Nanobody variants against a large polyvalent protein-associated domain

The target was a bacterial large polyvalent protein-associated domain-containing protein, or possibly one domain of it. The site was a mostly helical surface with a few loop residues, mixing aromatic and polar side chains.

Target sequence: MGIEEILQRDSKYKYMLLGRMQSDCEYYLGFGNRNQSRLWAGNEEKQIEYMKQLYNSFDEDEKPQWLSMSQILDYARQMIPSAE

Starting nanobody (VHH): QLQLQESGPGLVKPSETLSLTCTVSGGSVSDIGYQWGWIRQPPGKGLEWIGHIIFFRFTYYNPSLENRVTISVDTSKNQFSLKLSSVTAADTAVYYCARLPLGIPFSSWTENAYRGQGTLVTVSS

All structures and outcomes here came from computation and remain predictions, unverified by experiment. Numbering runs sequentially along each chain and follows no antibody scheme.

In the starting binder's CDR2, F55 lay against target M16 and G19, F58 against target R20, and Y60 among target S23, Y27 and R38. In CDR3, L102 met target W66, while F106 covered target S23, E26 and Y27. Every mutation was made in the binder, and each step was compared with the parent sequence, meaning the best design up to that point.

1. G103L/F106Y was predicted to diminish binding sharply. In CDR3, G103 had grazed target Q22 and W66, and F106 had rested on target S23, E26 and Y27. The variant could not be placed reliably, so its contacts were unknown. Either the bulk of leucine or the added hydroxyl of tyrosine may have been hard to accommodate.

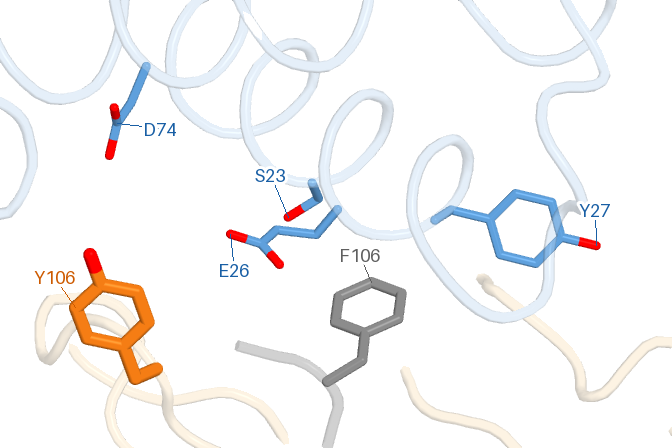
F106Y, with the variant laid onto the earlier pose near target S23, E26, Y27 and D74, showing the old side chain in gray, the new in orange and target residues in blue. Throughout, dashed lines are the polar contacts of just the one model drawn; a bond that most other predictions lack is treated as absent in the text.

2. With Y60D, predicted affinity fell steeply. Besides its packing, this CDR2 tyrosine had hydrogen-bonded to target D24 and the backbone of target R20. No dependable bound arrangement emerged with aspartate, which was probably too short to replace the ring and would have brought a like charge toward target D24.

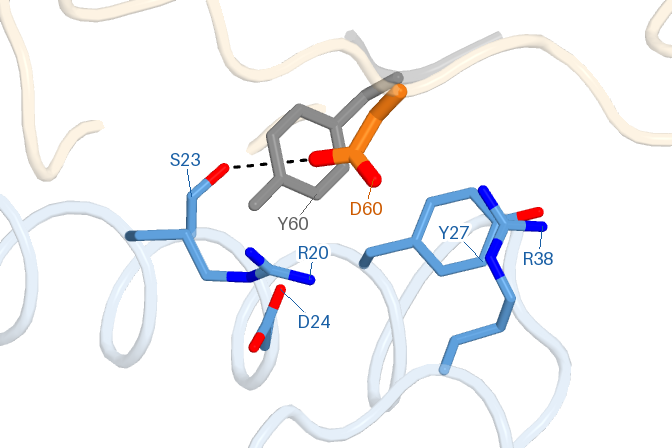
Y60D among target R20, S23, D24, Y27 and R38.

3. Q35Y/P105S lowered predicted affinity. Position 35 in CDR1 only brushed target S23, and position 105 in CDR3 only brushed target E26, both before and after the mutations. These contacts did not explain the loss.

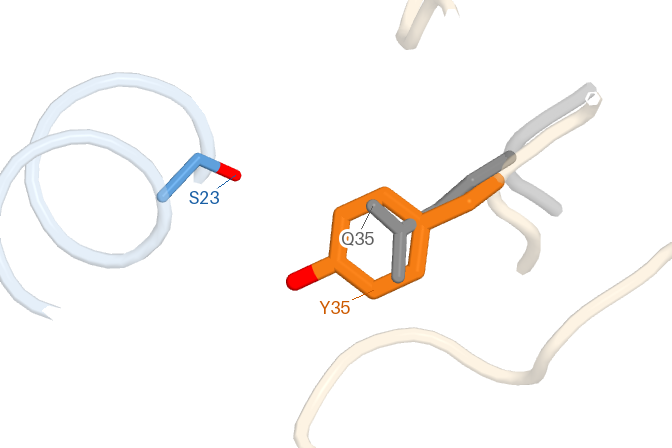
Q35Y beside target S23.

4. F55M/Y60K caused a large fall in predicted affinity, and the model found no convincing complex. The pair removed two CDR2 rings, one from target M16 and G19 and the other from between target S23, Y27 and R38. Lysine may also have been repelled by the nearby target arginines, although its effect was not separated from that of methionine.

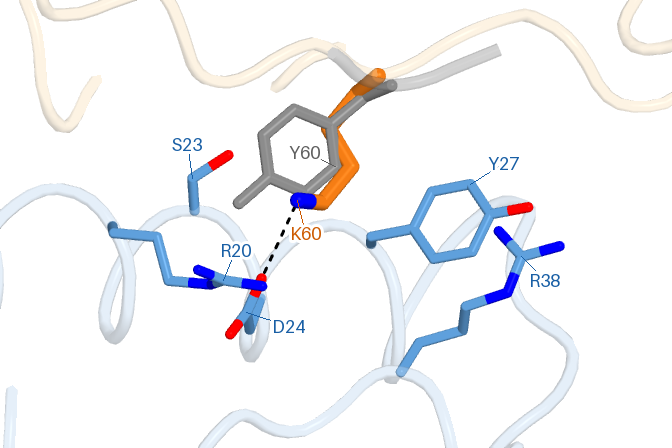
Y60K with target R20, S23, D24, Y27 and R38.

5. P105S alone left predicted affinity about the same and was not retained. Serine, like proline, made only glancing contact with target E26, suggesting that CDR3 did not need the rigid proline ring here. The loss in step 3 therefore probably came from Q35Y or from the combination.

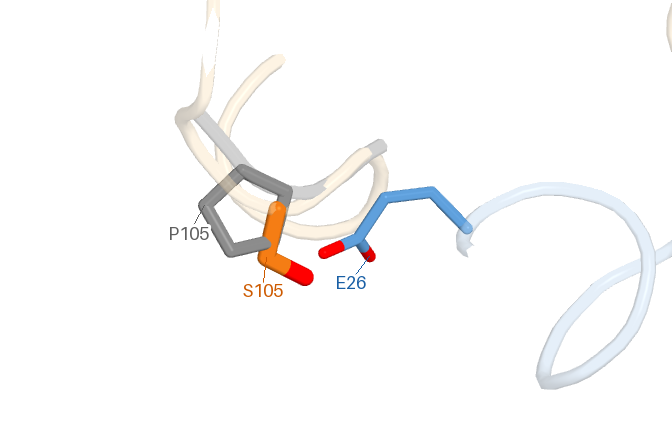
P105S next to target E26.

6. Q35K made no appreciable difference to predicted binding, so the starting design remained the parent sequence. Lysine skimmed target S23 as glutamine had. Together with steps 3 and 5, this suggested that the position accepted a flexible polar side chain more readily than an aromatic ring.

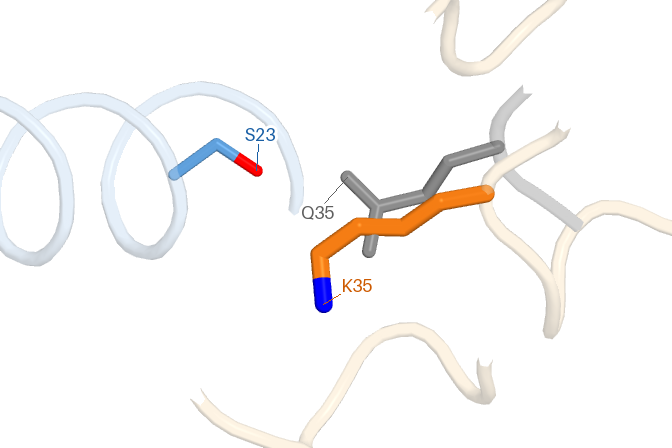
Q35K near target S23.

7. G33N/I104L was predicted to boost binding and became the parent sequence. Neither original residue had kept a consistent contact with the target. Now N33 in CDR1 lay against target Q65 and W66, and L104 in CDR3 lightly touched target E26. Elsewhere, binder I32 gained packing against target Y15, and binder F106 traded target S23 for F31. Fuller engagement of CDR1 was a plausible cause, but neither mutation was tested alone.

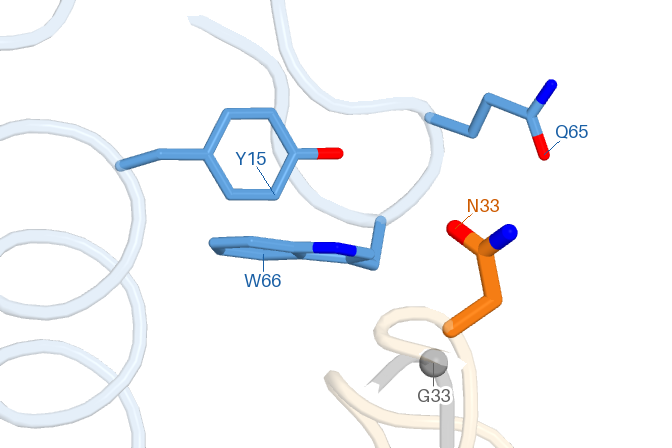
G33N with target Y15, Q65 and W66.

8. Predicted affinity dropped heavily with R57I/G103D. In CDR2, I57 lost the faint contact that arginine had made with target M16. The backbone of binder G103 had been hydrogen-bonded to target Q71 in the parent sequence, whereas D103 leaned on target W66 instead. The gains at binder I32 and F106 from step 7 were also undone, hinting that the binder had shifted.

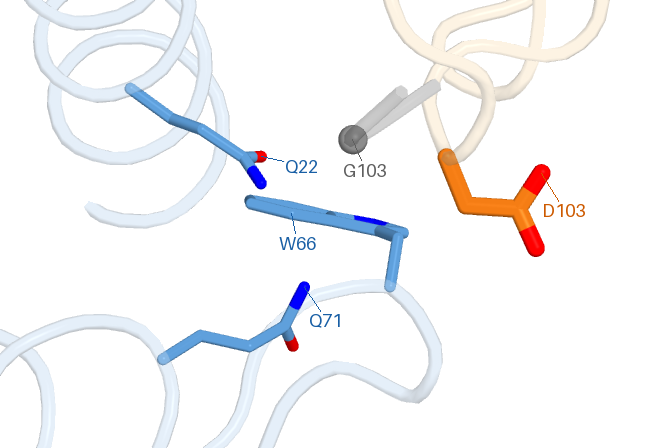
G103D alongside target Q22, W66 and Q71.

9. I32F/Y60P was predicted to diminish binding greatly and gave no trustworthy placement. Binder I32 had rested against target Y15, where phenylalanine would need more room. Proline could supply neither of the hydrogen bonds made by binder Y60 and may have distorted its strand. That loss was the likelier cause given step 2, though I32F could have contributed.

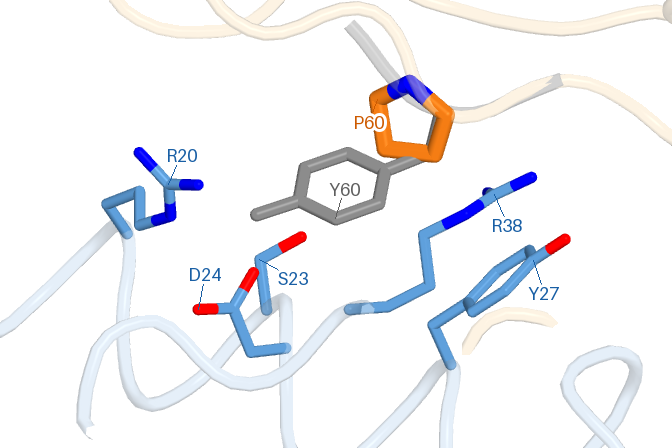
Y60P amid target R20, S23, D24, Y27 and R38.

10. With L102M, predicted affinity rose, and the mutation was carried forward. Leucine at this CDR3 position had packed against target W66; methionine kept that contact and also reached target G19. Its longer, unbranched side chain probably fitted better into the space that glycine left on the target helix.

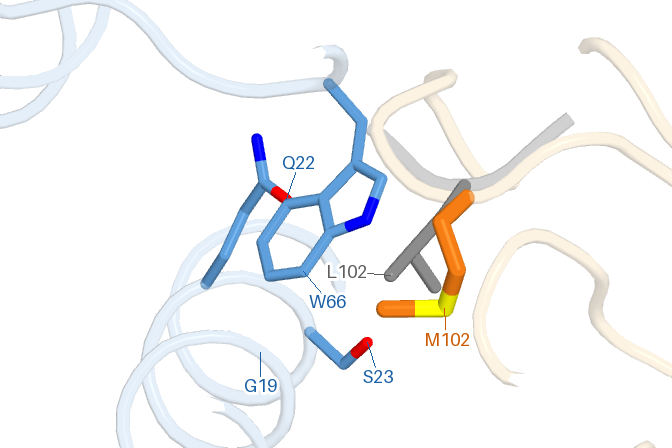
L102M with target G19, Q22, S23 and W66.

11. I54F/G103A sent predicted affinity far below that of the parent sequence. In CDR2, I54 had contacted target R20, and F54 spread onto target G19 and S23 as well, while neighboring binder F55 exchanged target G19 for Y15. Binder G103 had lightly touched target Q22, E26, W66 and Q71, whereas alanine settled against W66. Binder F106 also slipped from target F31 to S23. Either enlargement may have crowded the interface, despite the added contacts.

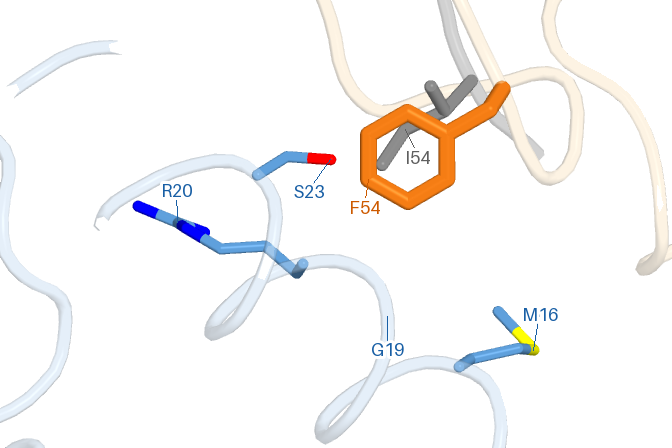
I54F beside target M16, G19, R20 and S23.

12. F58H/L104I was predicted to diminish binding. Histidine in CDR2 still lay against target R20, while the restored isoleucine in CDR3 lost the slight contact with target E26. Binder N33 gained a hydrogen bond to target Y15, but binder F106 again left target F31 for S23. A smaller, more polar ring may have suited the arginine less well, or the reversion may have undone part of step 7.

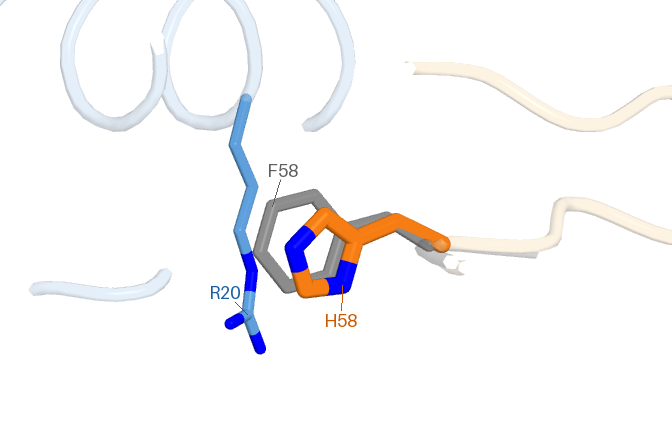
F58H against target R20.

13. I32L/L100N raised predicted affinity and became the new parent sequence. L32 in CDR1 packed against target Y15 as isoleucine had, and position 100 in CDR3 made no lasting target contact in either form. The contacts did not account for the gain or show which mutation produced it.

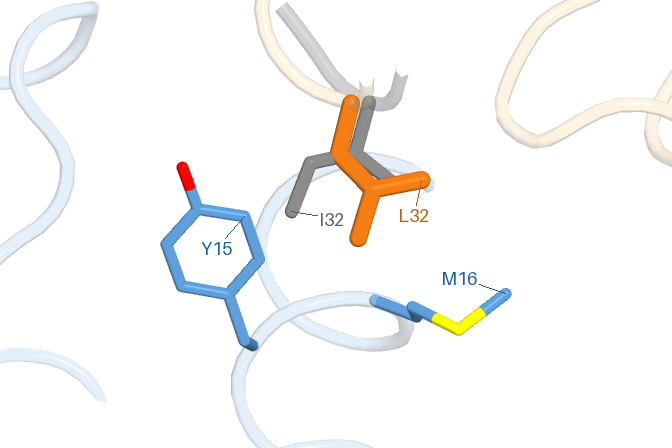
I32L near target Y15 and M16.

14. G103D on its own made predicted affinity fall sharply. As in step 8, the backbone hydrogen bond to target Q71 gave way to packing against target W66, and binder F106 picked up target S23. Aspartate was thus enough for a large loss without R57I, whether through its charge, its size or its effect on the loop backbone.

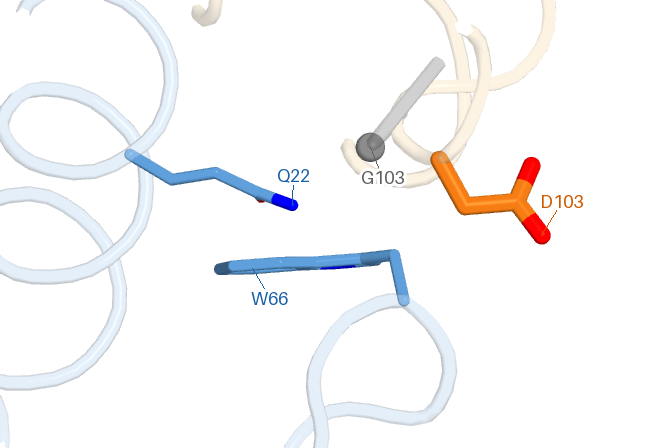
G103D next to target Q22 and W66.

15. F55R/M102D was predicted to diminish binding severely, leaving no reliable model of the complex. Binder F55 and M102 had both contacted target G19 and W66, with F55 also covering target M16. Burying charged groups on this largely nonpolar patch was probably costly, though the share of each mutation was unknown.

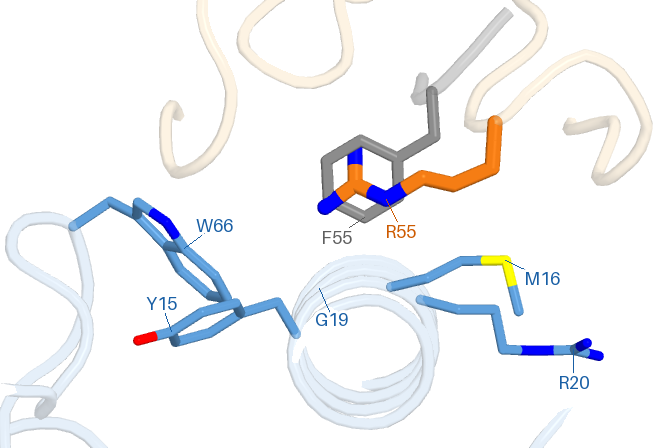
F55R among target Y15, M16, G19, R20 and W66.

16. G103L produced a steep fall in predicted affinity. Leucine pressed against target W66 and the backbone bond to target Q71 disappeared; a new hydrogen bond from binder Y60 to the backbone of target D24 did not compensate. Since nonpolar and acidic replacements fared alike, the position probably depended on the small size or backbone freedom of glycine.

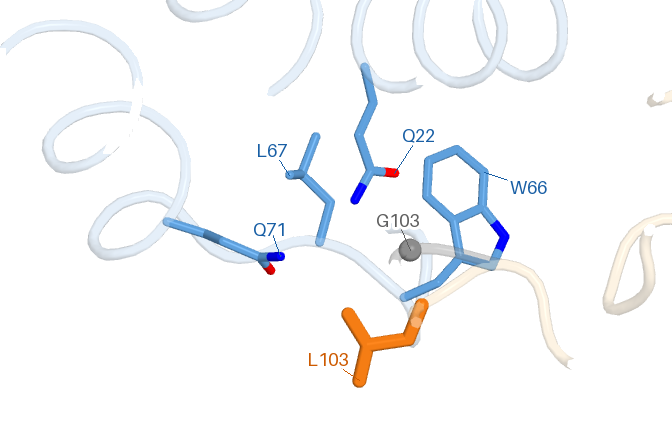
G103L with target Q22, W66, L67 and Q71.

The best design overall came from step 13. It carried I32L/G33N/L100N/L102M/I104L, and its predicted affinity was far above that of the starting nanobody.

Final sequence: QLQLQESGPGLVKPSETLSLTCTVSGGSVSDLNYQWGWIRQPPGKGLEWIGHIIFFRFTYYNPSLENRVTISVDTSKNQFSLKLSSVTAADTAVYYCARNPMGLPFSSWTENAYRGQGTLVTVSS

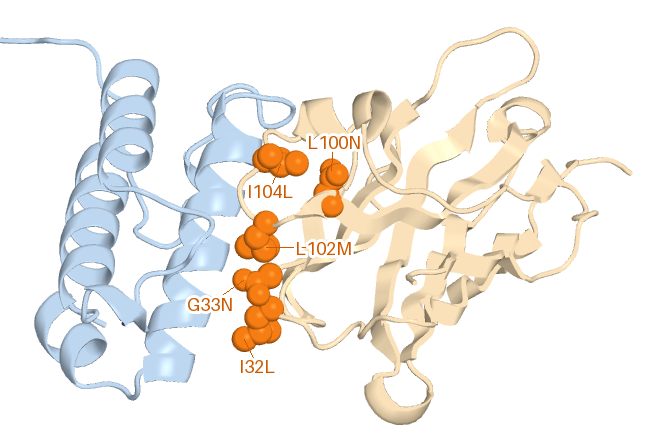
The whole final complex, with the target in pale blue, the binder in pale orange and side chains that differ from the start as orange spheres.

For this target, the predictions favored an aromatic CDR2. Binder Y60 combined packing against target S23, D24, Y27 and R38 with hydrogen bonds to target D24 and the R20 backbone. Binder I54 and F58 offered nonpolar surfaces to target R20, F55 covered target M16, G19 and W66, and the backbone of binder T59 hydrogen-bonded to target R38.

In CDR3, they favored methionine at 102 for target G19 and W66, glycine at 103 for a backbone bond to target Q71, and phenylalanine at 106 for target E26, Y27 and F31. An aliphatic residue at binder position 32 met target Y15, while framework W49 and P63 lay against target F31. Binder N33/L104 and L32/N100 were supported only as pairs.

The predictions argued most strongly against replacing binder Y60 or giving position 103 a side chain. Evidence from paired mutations also counted against charges at binder positions 55 and 102 and, more tentatively, aromatic rings at 35 and 54.